Designing a minibinder against acylphosphatase

Target, a vertebrate acylphosphatase: MLPKHYRSQRVCRSVCERVAACQAFRSTMSSEDLMSVDYEVYGRVQGVFFRKYTQAEGKRLGLVGWVQNTDAGTVQGQLQGPSSKVKEMQEWLQSTGSPQSKIMKAEFKNEKKIQSLDHSTFKIVRP

Starting binder, 88 residues: VDFDEVAKKAIEYLKKRGIYAYMEYDFDKGYGFHVYLEFKKIDEEEFVRIYRRLKRLAKRLRGYAYRRFNRFLNAIEDAFEDYEEEYQ

The target site centres on a loop from Gln46 to Phe49, flanked by Arg44 and the helical residues Arg51, Lys52 and Tyr53. It also takes in the Asn69 to Gly73 stretch, Gln100, Arg126 and Pro127. The binder meets this mixture of positive charge, exposed backbone and nonpolar surface mainly with helices 2 and 3. All structures and binding outcomes here are computed, not measured. Each candidate adds one binder mutation to the running best, initially the starting binder.

1. What does p.Lys59Arg do in helix 2? Result: Predicted affinity is essentially unchanged. Neither positive side chain holds a steady contact with the target. The binder shifts and its Asn70 settles against target Asp71, but the mutation is not kept.

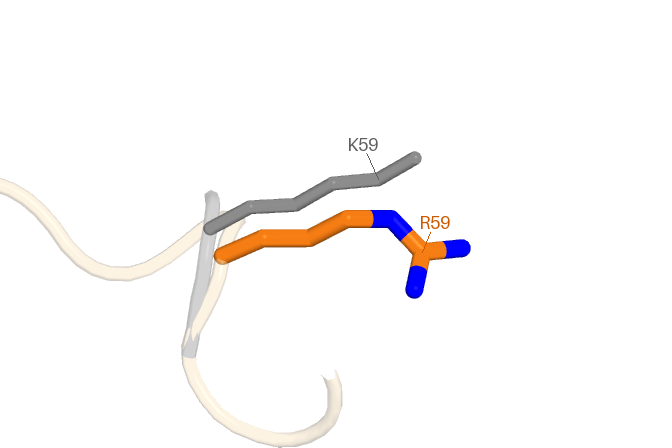
Close-up of p.Lys59Arg, with the old side chain gray and the new one orange; target residues, blue in these views, are too distant to appear here. In every panel, a dashed line is a polar contact in that particular model; the description keeps to bonds found in a majority of the models.

2. How does p.Asp82Asn fare in helix 3? Result: It is predicted to leave binding about the same. The aspartate forms a salt bridge with target Arg126, which the neutral amide only grazes in a shifted pose. Binder Asp78 and Glu81 also pair with that arginine and may make a third acid redundant. Asp82 stays.

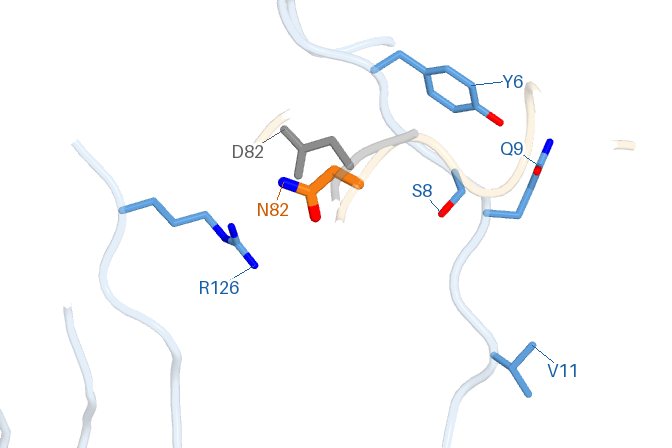
p.Asp82Asn with target Arg126, Tyr6, Ser8, Gln9 and Val11.

3. What follows from p.Asn74Leu in helix 3? Result: Predicted affinity holds steady. The asparagine both hydrogen-bonds to and rests against target Asn69. Leucine, similar in size but nonpolar, keeps only the packing as the pose moves, suggesting that the hydrogen bond is dispensable. The running best is unchanged.

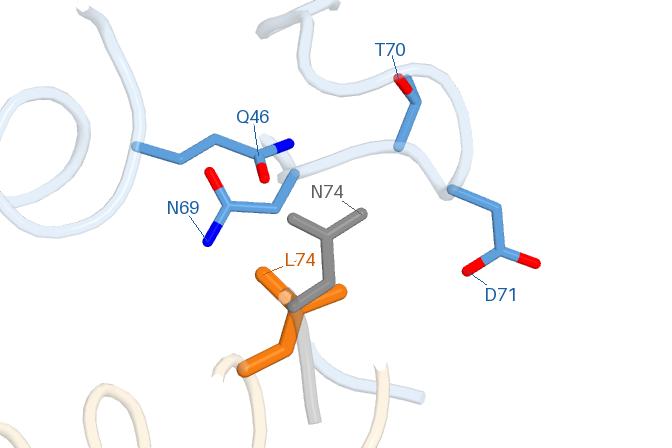
p.Asn74Leu with target Gln46, Asn69, Thr70 and Asp71.

4. And p.Asn74Phe at the same position? Result: No clear change in binding is predicted. The ring gives up the hydrogen bond but lies against target Gln46, Asn69, Thr70 and Pro127, and the repositioned binder brings its Arg71 onto Pro127. There is apparently room for bulk here without a reward for it, and Asn74 remains.

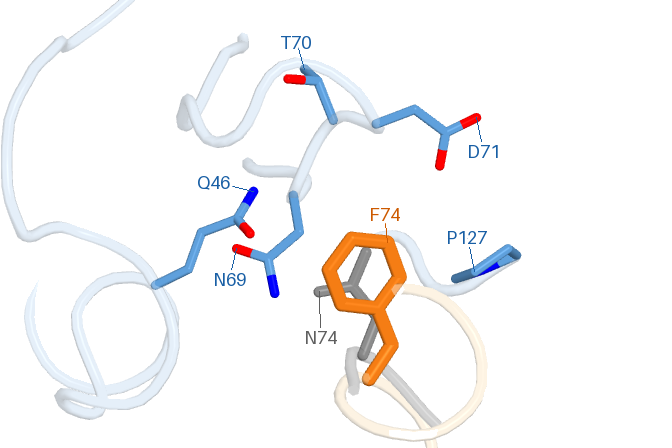
p.Asn74Phe with target Gln46, Asn69, Thr70, Asp71 and Pro127.

5. Does p.Glu45Tyr in helix 2 alter binding? Result: Predicted affinity stays level. Glutamate and tyrosine alike merely brush target Gln100, so the aromatic ring finds little surface to cover. The mutation is set aside.

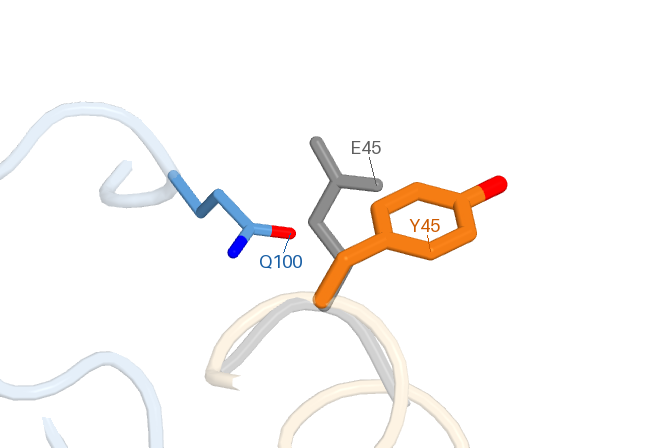
p.Glu45Tyr with target Gln100.

6. What happens with p.Val48Glu in helix 2? Result: The candidate is predicted to bind about as well as the running best. The binder's valine nestles against target Val48, Phe49 and Gln100; glutamate keeps the last two, perhaps through its nonpolar stem. As the pose shifts, binder Glu44 loses its hydrogen bond to target Tyr53, while binder Asn70 meets target Asp71. The valine is retained.

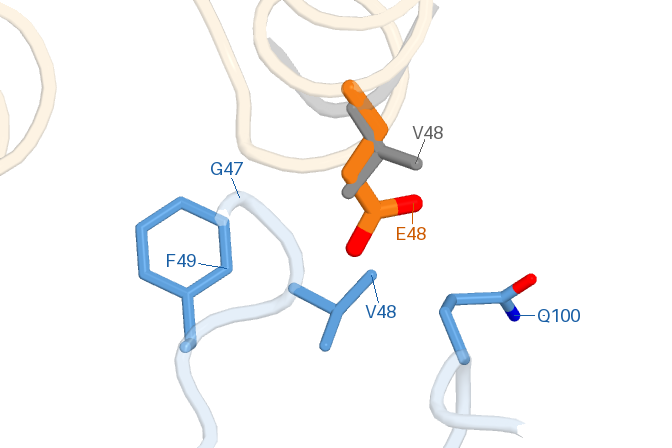
p.Val48Glu with target Gly47, Val48, Phe49 and Gln100.

7. What is the effect of p.Glu84Asp in helix 3? Result: Predicted affinity shows no real change. The shorter acid still makes the salt bridge to target Lys52, with the binder in an adjusted position. Either length seems to serve, and Glu84 stays.

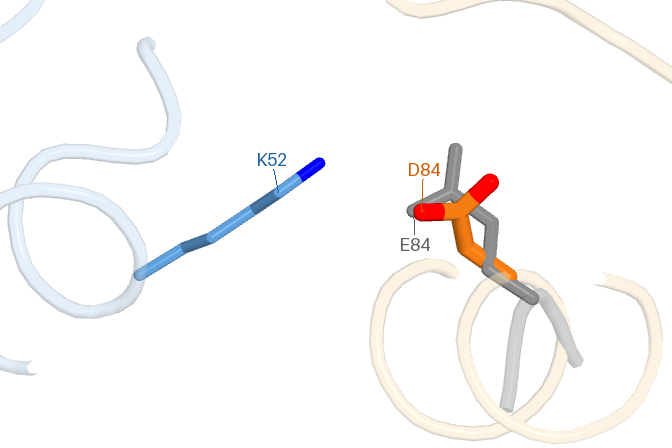
p.Glu84Asp with target Lys52, the old binder overlaid on the new pose.

8. How does p.Glu77Tyr fare in helix 3? Result: It is predicted to weaken binding greatly. The glutamate lies against target Gly47, hydrogen-bonds to Asn69 and the backbone of Gly47 and Phe49, and forms a salt bridge with Arg51. With tyrosine, the binder cannot be placed reliably, so its new contacts are unknown. A bulky neutral ring probably cannot replace a carboxylate among so many donors, and the mutation is discarded.

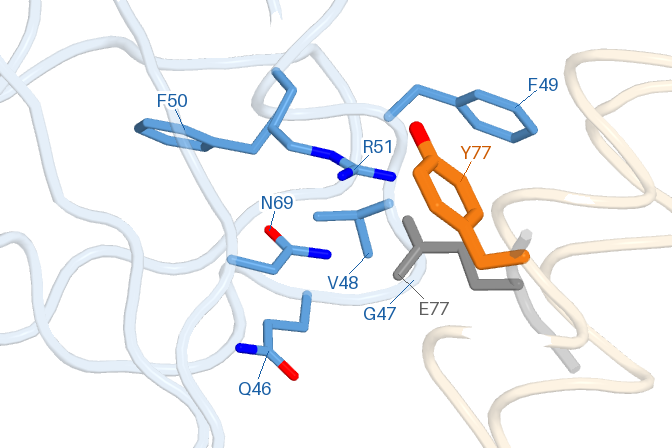
p.Glu77Tyr with target Gln46 to Arg51 and Asn69.

9. What does p.Phe47Trp do in helix 2? Result: Binding is predicted to remain much the same. Phenylalanine covers target Gly47 and Phe49, while the larger tryptophan shifts the pose and touches only Phe49. Both rings preserve the aromatic contact, which may be what counts. Phe47 is kept.

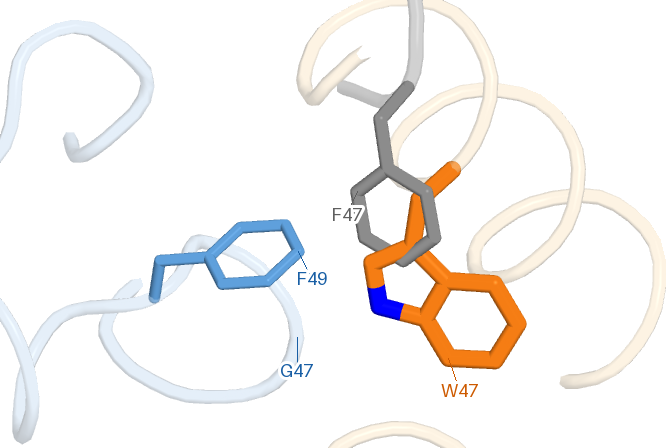
p.Phe47Trp with target Gly47 and Phe49.

10. Does p.Glu38Arg in strand 2 make a difference? Result: Predicted affinity is about the same. The pose moves, but neither residue engages the target consistently, so the reversed charge has no obvious partner. The running best stands.

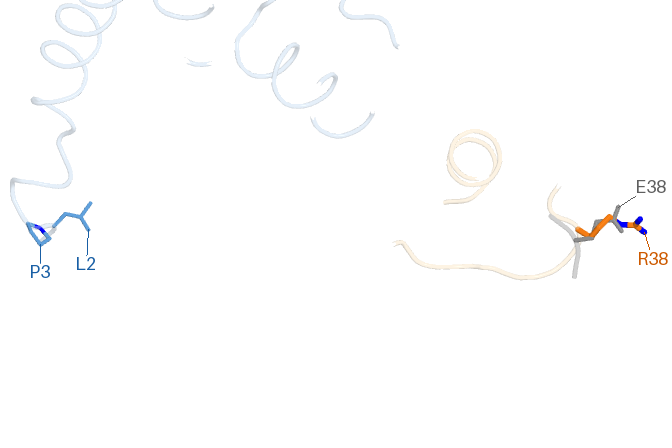
p.Glu38Arg with target Leu2 and Pro3.

11. What follows from p.Glu77Gln in helix 3? Result: Predicted affinity decreases. In a shifted pose, glutamine still rests on target Gly47 and bonds to its backbone, but the Arg51 salt bridge and the hydrogen bonds to Asn69 and the Phe49 backbone are gone. Because glutamine nearly matches glutamate in shape, this result and the tyrosine one together point to the charged carboxylate as the important feature. Glu77 stays.

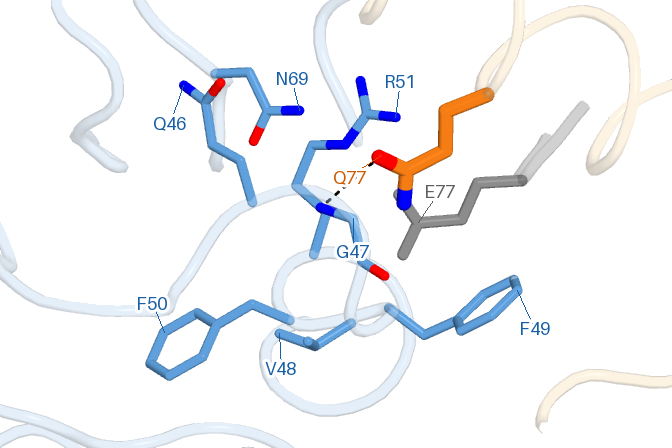
p.Glu77Gln with target Gln46 to Arg51 and Asn69.

12. What happens with p.Asp82Ser in helix 3? Result: It has no evident effect on predicted affinity. The pose shifts, and the small serine scarcely reaches target Arg126. As with asparagine, losing this salt bridge appears to cost little. The mutation is not carried forward.

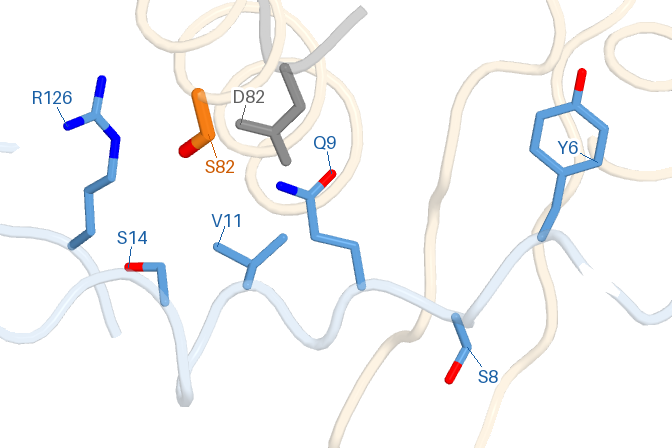
p.Asp82Ser with target Arg126, Tyr6, Ser8, Gln9, Val11 and Ser14.

13. What does p.Gly30Pro do in a binder loop? Result: It is predicted to strengthen binding, and the candidate becomes the running best. Neither residue has a lasting target contact. The pose shifts and binder Asn70 packs against target Asp71, but candidates 1 and 6 gain that contact with no benefit. Proline restricts backbone motion and might steady the loop, though the contacts cannot confirm this.

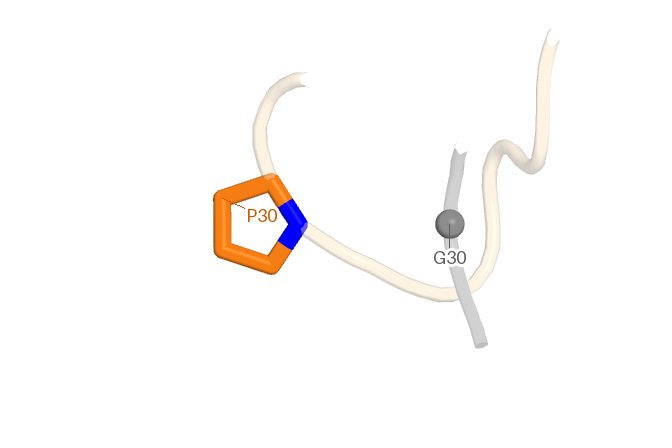
p.Gly30Pro, the old binder overlaid on the new pose, with no target residue near enough to draw.

14. How does p.Tyr64Glu fare in helix 3? Result: Predicted affinity increases, and the mutation joins Pro30 in the running best. Position 64 makes no steady target contact before or after. However, binder Arg67, about a helical turn away, leaves target Ala72 and forms a salt bridge with target Asp71. The gain may therefore be indirect, arising from that new charge pair.

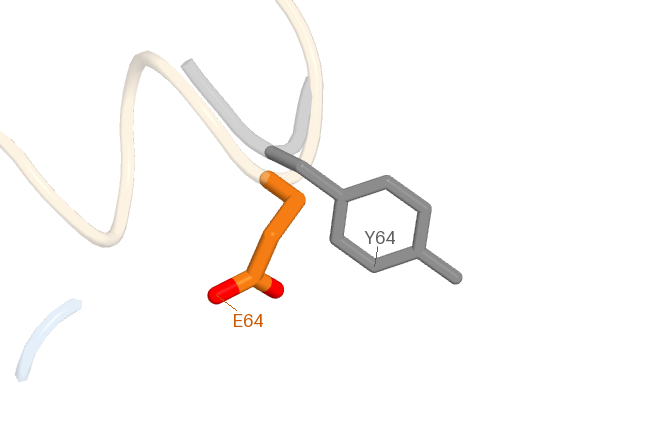
p.Tyr64Glu, with no target residue near enough to draw.

15. What is the effect of p.Glu44Arg in helix 2? Result: This mutation is predicted to strengthen binding and is carried forward with the previous two. The glutamate packs against target Phe49 and pairs with target Lys52. Arginine keeps the packing and loses the salt bridge, while binder Glu81 now lies against Lys52. That rearrangement may help, but the contacts do not fully explain why a positive residue does better beside a lysine.

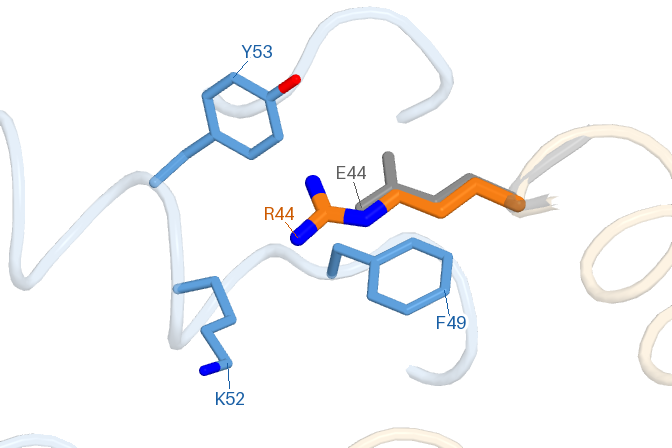
p.Glu44Arg with target Phe49, Lys52 and Tyr53.

16. Does p.Lys55Gln in helix 2 alter binding? Result: Predicted affinity is on a par with the running best. The lysine has no stable target partner, and glutamine only skims target Gln46. Binder Arg44 also comes close to the like-charged target Lys52, with no evident net cost. Lys55 remains.

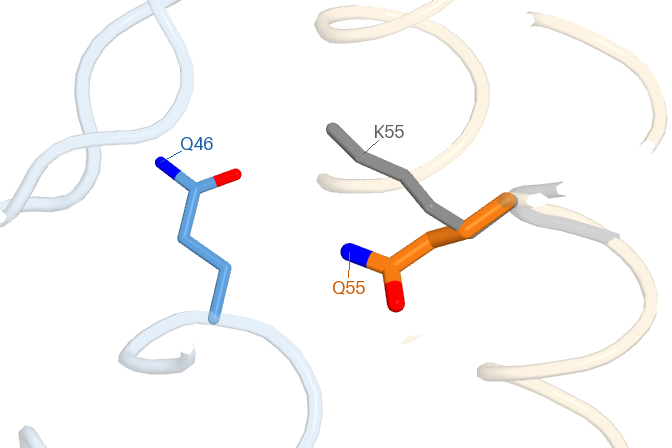
p.Lys55Gln with target Gln46, the old binder overlaid on the new pose.

17. What follows from p.Leu57Ile in helix 2? Result: It is predicted to weaken binding. Neither side chain contacts the target steadily, so the interface offers no explanation. Isoleucine branches next to the backbone and suits helices less well than leucine, which could disturb the binder's own structure. Leu57 is kept.

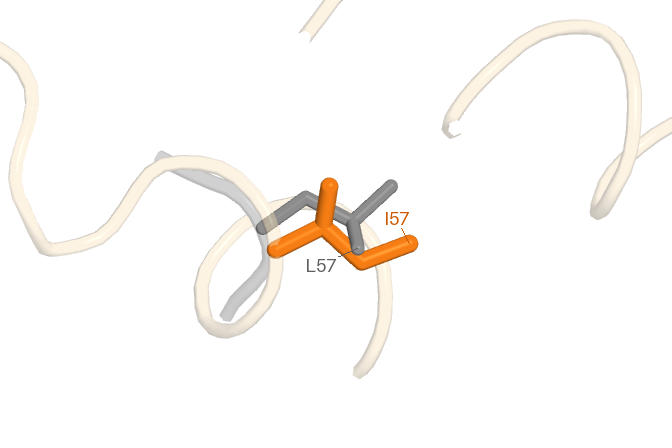
p.Leu57Ile, with no target residue near enough to draw.

18. What does p.Glu45Asp do in helix 2? Result: Predicted affinity neither rises nor falls appreciably. Aspartate hydrogen-bonds to target Gln100, which glutamate hardly reaches. Such a peripheral bond probably competes with water and adds little, consistent with the neutral tyrosine result here. Glu45 stays.

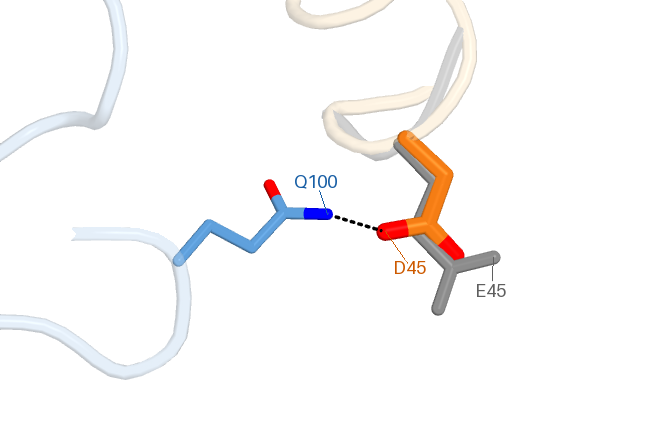
p.Glu45Asp with target Gln100.

19. How does p.Tyr25Lys fare in strand 1? Result: No appreciable change in binding is predicted. The pose shifts, but neither the ring nor the positive side chain holds a contact with the target. The mutation is not adopted.

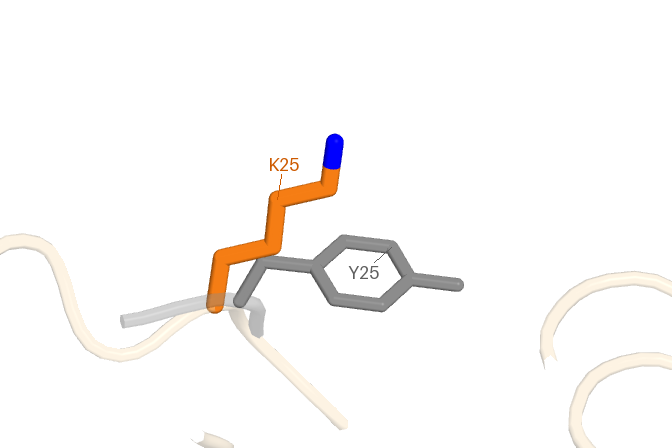
p.Tyr25Lys, with no target residue near enough to draw.

The overall best design is candidate 15, carrying p.Gly30Pro, p.Glu44Arg and p.Tyr64Glu. Its interface is modelled with confidence, and its predicted affinity is far higher than that of the starting binder.

Final sequence: VDFDEVAKKAIEYLKKRGIYAYMEYDFDKPYGFHVYLEFKKIDREEFVRIYRRLKRLAKRLRGEAYRRFNRFLNAIEDAFEDYEEEYQ

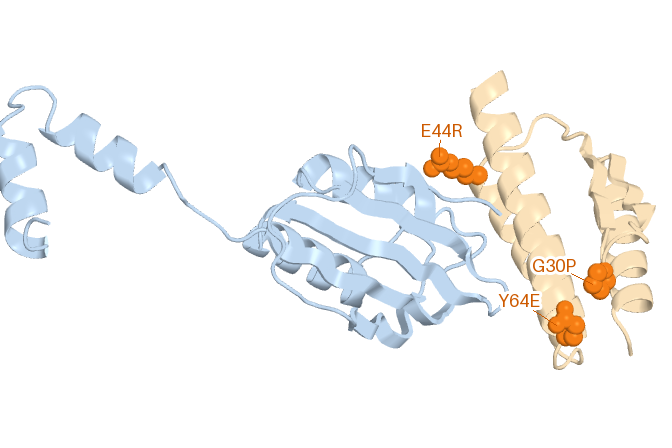
The whole final complex, with the target pale blue, the binder pale orange and the side chains that differ from the start as orange spheres.

What does this target want from a binder? The predictions most clearly favor glutamate at binder position 77, reaching the backbone of target Gly47 and the side chains of Arg51 and Asn69. Binder Asp78 and Glu81 add salt bridges to target Arg51 and Arg126, though neither is tested by mutation. The acid at binder position 82 appears optional.

Around target Phe49, the favored design supplies packing from binder Phe47, Val48, Phe80 and Glu81, along with Arg44, which outperforms glutamate. Binder Tyr51 covers target Gln46 and Gly47, while binder Arg67 and Arg71 offer positive charge to target Asp71. Away from direct contact, the predictions favor binder Pro30, Glu64 and Leu57.

They argue against neutral replacements for binder Glu77, especially a bulky one, and against isoleucine at position 57. Extra bulk at binder positions 47 and 74, or an added hydrogen bond at 45, is tolerated but brings no predicted gain.